Researcher: The target is a GCN5-like N-acetyltransferase from an unclassified Novosphingobium.

Target sequence: MFVRTERMFLRPAWPEDLDDLVEILGEEGVQCTVGVSPLLRDVAGIAAFLNRSSDPRLPHLVMYLRAPDGPRLVGGIALAADEDGGVEISYWIVARYRGRGFAREALRAVMNQARALGYRRVVAKHFAEGLATHRVLESVGFADTGKVHSRYSNARGMEFAARTYVADLATRPWHGLPDADVIAPAPAMCA

Starting minibinder sequence: SDEIEELLAAWFGGRHKKAWDELMRKVDDPDLDPEDKELYEKIKEILFRNPGIPFEEFLKEFNQ

Backbone model:
Amino acid sequence: MFVRTERMFLRPAWPEDLDDLVEILGEEGVQCTVGVSPLLRDVAGIAAFLNRSSDPRLPHLVMYLRAPDGPRLVGGIALAADEDGGVEISYWIVARYRGRGFAREALRAVMNQARALGYRRVVAKHFAEGLATHRVLESVGFADTGKVHSRYSNARGMEFAARTYVADLATRPWHGLPDADVIAPAPAMCA
Amino acid sequence: SDEIEELLAAWFGGRHKKAWDELMRKVDDPDLDPEDKELYEKIKEILFRNPGIPFEEFLKEFNQ
Repeated sequence: MFVRTERMFLRPAWPEDLDDLVEILGEEGVQCTVGVSPLLRDVAGIAAFLNRSSDPRLPHLVMYLRAPDGPRLVGGIALAADEDGGVEISYWIVARYRGRGFAREALRAVMNQARALGYRRVVAKHFAEGLATHRVLESVGFADTGKVHSRYSNARGMEFAARTYVADLATRPWHGLPDADVIAPAPAMCA
Repeated sequence: SDEIEELLAAWFGGRHKKAWDELMRKVDDPDLDPEDKELYEKIKEILFRNPGIPFEEFLKEFNQ
């Protein structure tokens, strides 16, 4: 999956990205979902990210800022299989790019692709890091489920609260009448 | 051109980041000659649609 957004391109992660990805190790303040926490631990976590499946229905994308002096790594975003035919979305943003709308931009693009692929339900499990994270997820259609779990954060070296969010892609209303397009047969009219 | 040949050699030789970064730089270059821009856009569209395309099949699509 290749996606061009307003400021970025999103593409499959390649082994050549290793040097850029290794530079995020030890960086404080990385914004991330729970599933990304092992990536931030060490080179083995990065290697696992680079070796993830190339299934076009379950993309593992790196996010690069398009700049005149060359692309700059902003973060990553991925879909993974979840229960009931749904997917879990995971992402991370390097600290210096937080609060600049990149997460919303990437999430919006990947949620559109998930909808186009026919997924009906998307789950996000995000460390509860304040109002800004909540606003970003809501802005792209997630609702807070109220489910809270304690998860180890490799970026913080400690247990931290995480919340589960769900976006329901299949039940987005269209404003046509559901039964108005299915006119009750007028079979007596043919008689 | 020699630049397009080098880009394709990199892509089909497995240096995907090198080829992709050069391709995107060219596609985004406002000063690129329109004829060359058309060629780079065509390469982008083919690879966007089918990144695993074999070289022989790529040539058929590219040359039409």

Modeller: All structures and binding outcomes here are predictions from modelled target–binder complexes, not measurements.

Researcher: Could the binder swap W20F boost affinity for the target?

Modeller: Yes, a large boost is predicted. Either ring at this helix 2 position rests against target F2, F9, R11 and W14, so the smaller one may simply fit that largely aromatic patch better. This mutant becomes the running best.

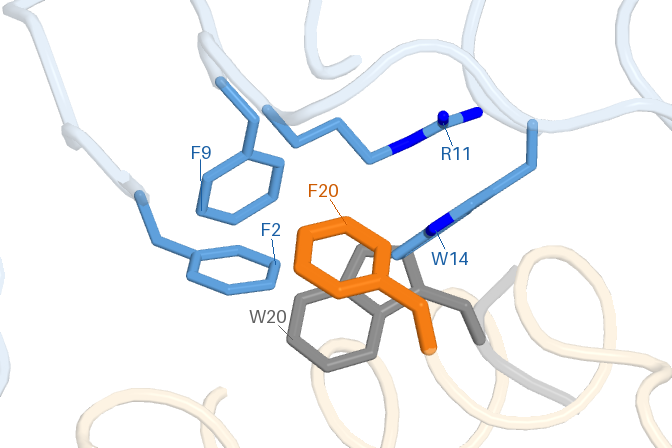
W20F beside target F2, F9, R11 and W14, with the old side chain gray, the new one orange and target residues blue. These views use one predicted model apiece and draw its polar contacts as dashes; some don't hold up in repeat predictions, and the text doesn't count them.

Researcher: Would R15H+D28W help or hurt the interaction?

Modeller: Hurt, and badly, by prediction. Binder loop position 15 only grazes target E16 either way. In helix 2, position 28 trades a salt bridge with target R4 for packing against F9, R66 and P71. The binder shifts and its F20 leaves target F2, perhaps to accommodate the added bulk.

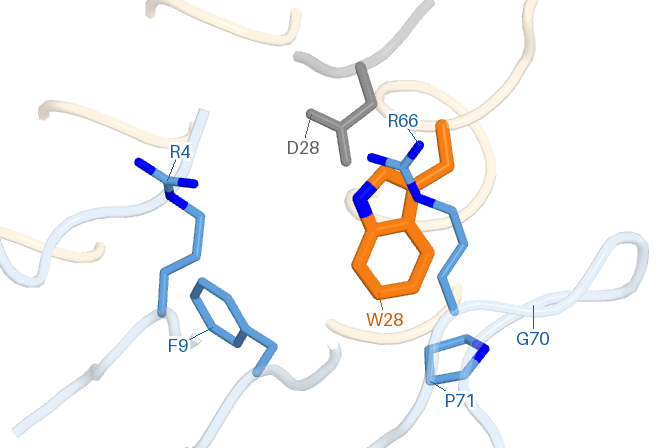
D28W with target R4, F9, R66 and P71.

Researcher: Characterise the binding outcome of D21P.

Modeller: Severely impaired predicted binding. Binder D21 only brushes target P71, but with proline there is no reliable placement of the binder. Proline lacks a backbone amide hydrogen and probably disrupts helix 2.

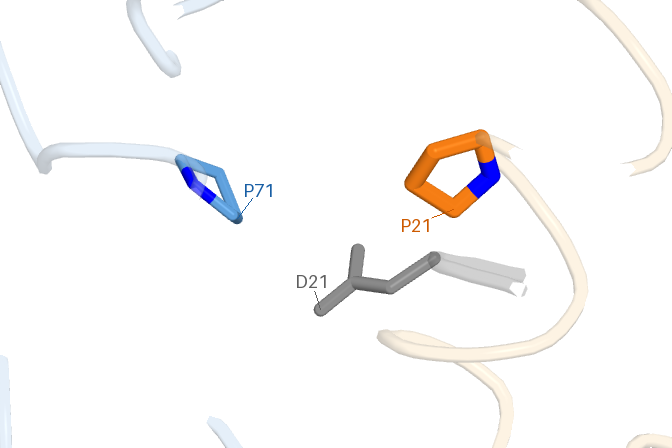
D21P with target P71.

Researcher: Is the effect of K44A+E45Y on affinity positive, negative or null?

Modeller: Roughly null, as modelled, so neither swap is kept. In binder helix 3, position 44 loses a faint contact with target A191, while Y45 newly reaches target A186 and P187. Added contact need not bring a benefit.

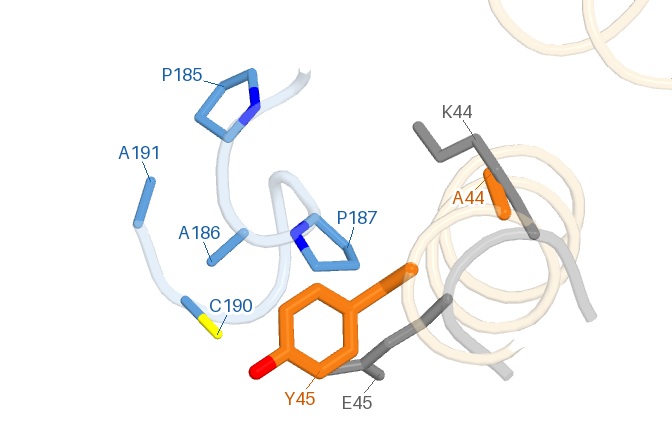
K44A+E45Y with target A186, P187 and A191.

Researcher: Does K17F+E45V make the binder bind better?

Modeller: No, it is predicted to bind far worse. Binder F17 lies against target W14, E16 and D17, while position 45 stays uninvolved. Removing a positive charge beside acidic residues may be the cost, though the swaps are not separated.

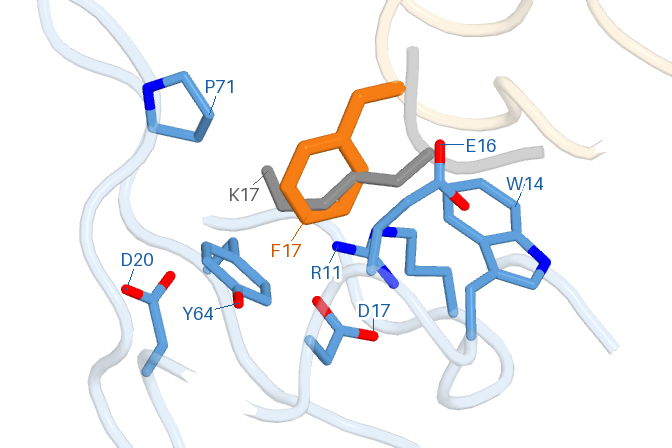
K17F with target W14, E16, D17 and D20.

Researcher: Assess whether K17Y+F20W damages binding.

Modeller: It does; predicted binding suffers greatly, and no dependable complex emerges. The mutant removes the lysine beside target E16 and restores the less favored tryptophan, so both swaps may contribute.

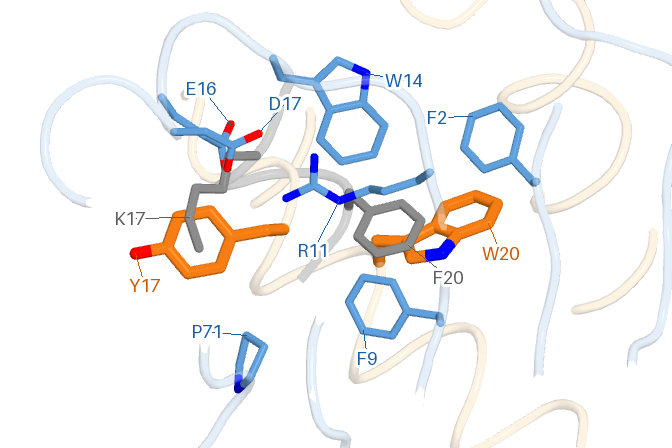
K17Y+F20W with target F2, F9, R11, W14 and E16.

Researcher: Could R15K+K44Y boost affinity?

Modeller: Yes, a boost is predicted, making this the running best. Binder position 15 still only skims target E16, but Y44 now leans on target R4, plausibly because aromatic rings suit arginine's flat charged group. Target R4 also gains packing from binder M24 and a salt bridge with binder E41, while binder D28 switches its bridge to target R66.

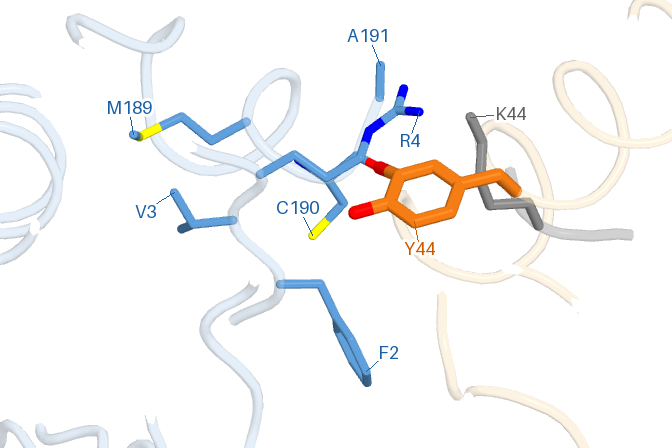
K44Y with target F2, R4 and A191.

Researcher: Would V27Y help or hurt?

Modeller: It is expected to hurt considerably. In helix 2, the tyrosine presses on target R4, which valine hardly reaches. But binder M24 loses R4, and binder K17 loses the salt bridges it has with target D17 and D20 in the running best. The ring may crowd a good arrangement.

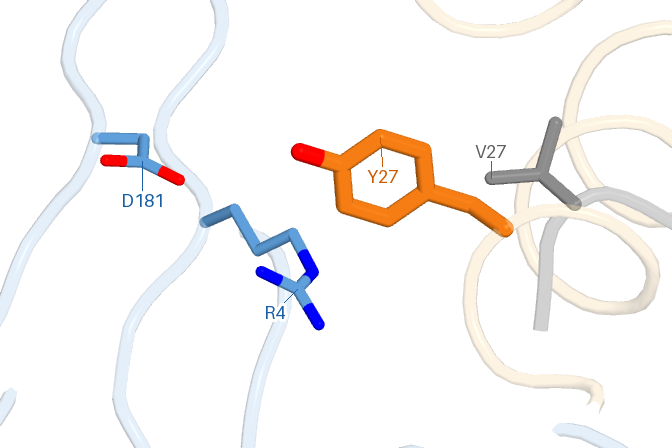
V27Y with target R4 and D181.

Researcher: How would you characterise Y44F?

Modeller: Impaired binding, in the prediction. Both rings sit against target R4, so the hydroxyl appears to matter, although the contacts do not show why.

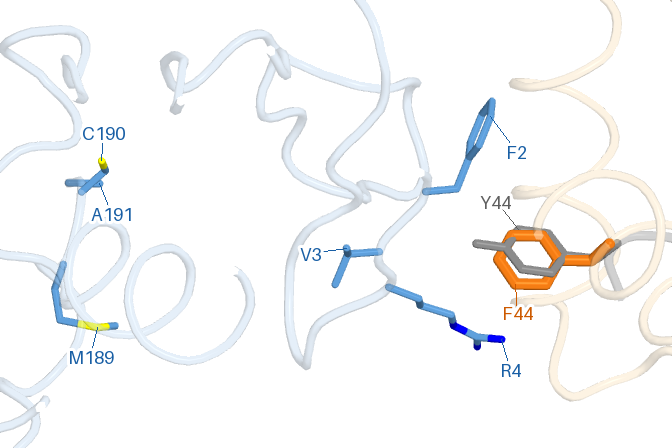
Y44F with target F2, V3 and R4.

Researcher: Is the effect of F48Y positive, negative or null?

Modeller: Strongly negative, as computed. This helix 3 position meets target F2 with either ring. The hydroxyl may be awkward beside that nonpolar partner in this binding orientation.

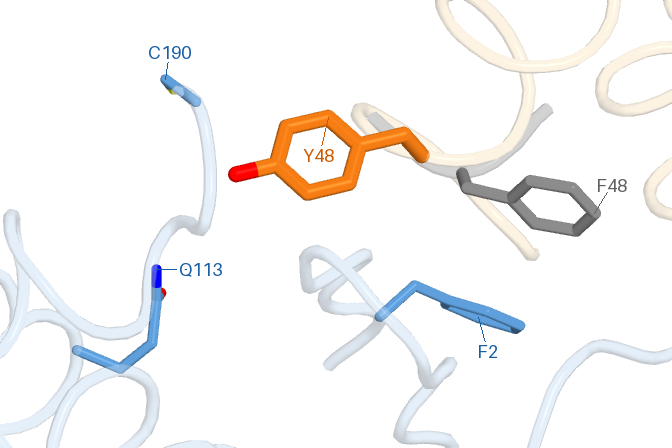
F48Y with target F2, Q113 and C190.

Researcher: Does M24A+F48Y bind any better?

Modeller: No, predicted binding stays about level with the running best, which is retained. In helix 2, position 24 keeps target F9 but exchanges R4 for P71. The binder shifts, its F20 losing target F2 and gaining P71. Since F48Y alone fares so poorly, M24A seems to compensate, perhaps by allowing that movement.

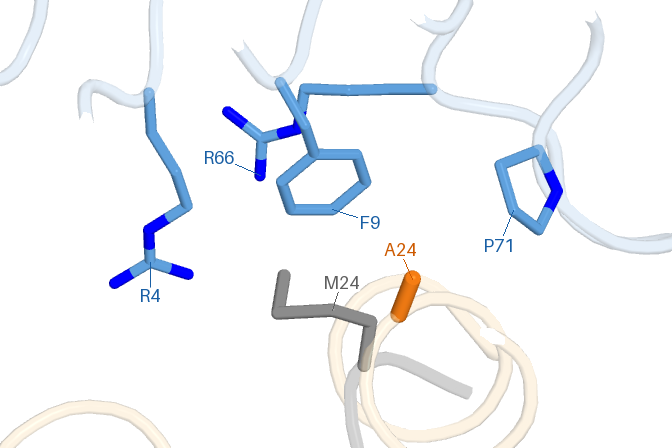
M24A with target R4, F9, R66 and P71.

Researcher: Assess whether H16F+F48M damages binding.

Modeller: It doesn't; modelled binding is stable, though the mutant is not kept. Binder position 16 retains packing with target W14 and a backbone hydrogen bond to E16. Binder M48 still covers target F2, suggesting a flexible nonpolar chain can stand in for the ring.

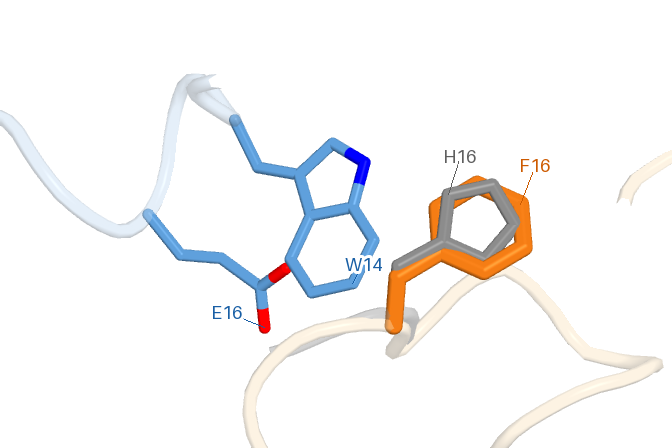
H16F with target W14 and E16.

Researcher: Could F20Y+D36E boost affinity?

Modeller: Yes, predicted affinity rises, and both swaps join the running best. Binder Y20 keeps target F2, F9, R11 and W14, while position 36 in helix 3 has no lasting target contact before or after. A single ring with a polar tip may suit this patch, but neither swap is tested alone.

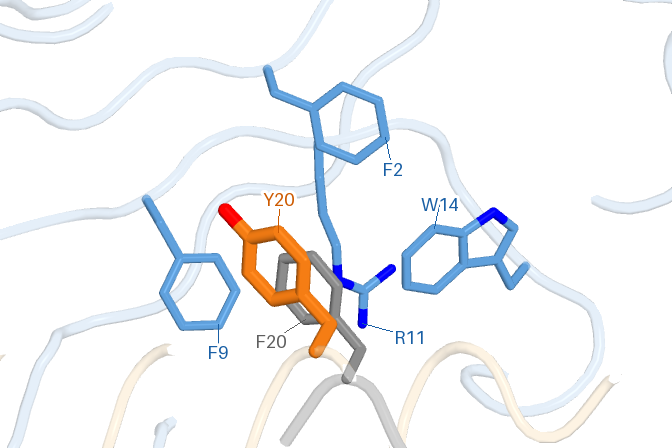
F20Y with target F2, F9, R11 and W14.

Researcher: Would K15R+K17D help or hurt?

Modeller: Hurt, severely, by prediction, leaving no trustworthy bound arrangement. Binder position 15 is peripheral, but K17, despite nearby target R11, forms salt bridges with target D17 and D20 and a hydrogen bond with Y64. An aspartate there would probably be repelled by those acids.

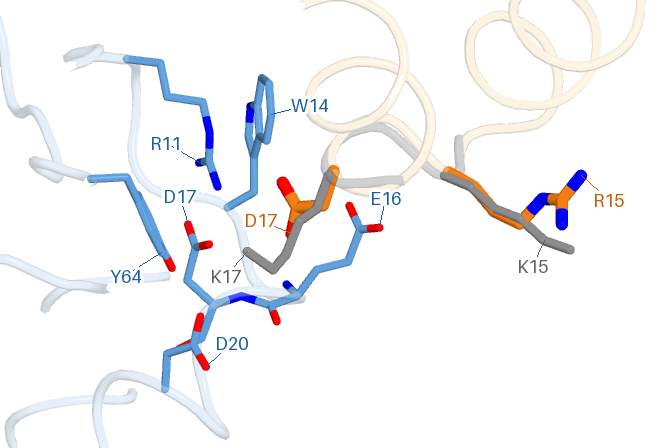
K15R+K17D laid onto the earlier design's pose, with target R11, E16, D17, D20 and Y64.

Researcher: Characterise the outcome of E41I+F48L.

Modeller: Greatly impaired binding, as modelled. Binder position 41 in helix 3 forfeits its salt bridge with target R4, while L48 still touches target F2. The lost charge pair is a plausible cause, though leucine may also fit less well.

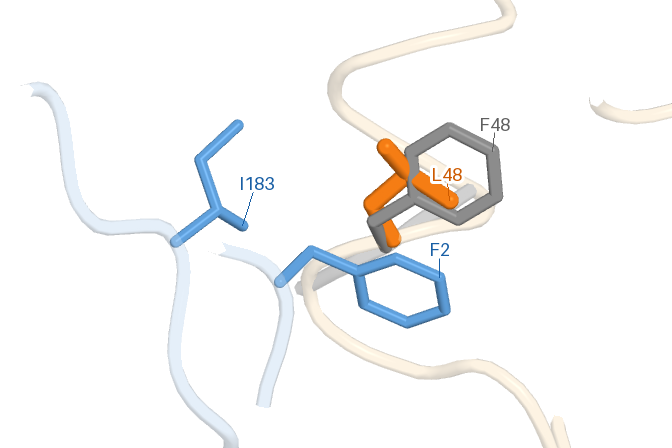
F48L with target F2 and I183.

Researcher: Is W11G positive, negative or null for affinity?

Modeller: Sharply negative, in the prediction. Binder W11 in helix 1 rests on target W14, and glycine leaves nothing to make that contact. It may also loosen the helix.

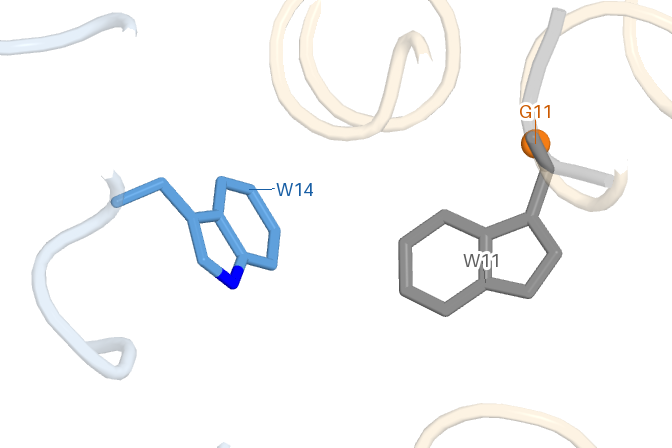
W11G with target W14.

Researcher: Does E41V+Y44H make binding better?

Modeller: No, much weaker binding is predicted. Binder position 41 loses its bridge to target R4, and position 44 lets go of target R4 and I183. Binder D28 picks up a bridge to that arginine, apparently too little to compensate.

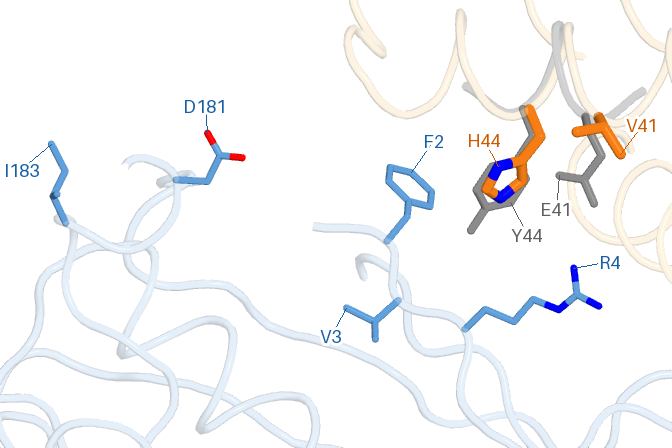
E41V+Y44H with target R4, D181 and I183.

Researcher: Which design is best overall?

Modeller: The one carrying R15K+W20Y+D36E+K44Y relative to the start. It is predicted to bind far better than the starting design, with a confidently modelled interface.

Its sequence: SDEIEELLAAWFGGKHKKAYDELMRKVDDPDLDPEEKELYEKIYEILFRNPGIPFEEFLKEFNQ

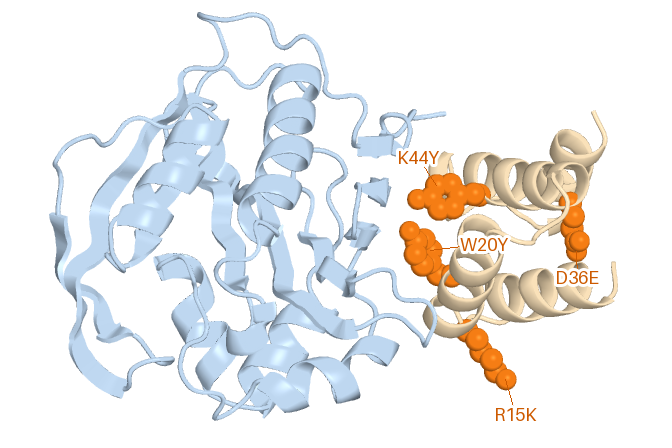
The whole final complex, with the target pale blue, the binder pale orange and side chains that differ from the start as orange spheres.

Researcher: What does this target want from a binder?

Modeller: The predictions favor a single aromatic ring at binder position 20, tyrosine or phenylalanine, against target F2, F9, R11 and W14. Around it, binder W11 and a ring at 16 cover target W14, while phenylalanine at 48, or possibly methionine, covers target F2.

They also favor complementary charges: binder K17 facing target D17 and D20, binder E41 facing target R4, and binder D28 facing target R66. Binder M24 and Y44 add packing around target R4, with tyrosine preferred to phenylalanine at 44.

On the binder, they argue against proline at 21, glycine at 11, a large ring at 27, and tyrosine at 48 while M24 remains. Paired swaps also suggest avoiding tryptophan at 28 and any loss of charge at 17 or 41.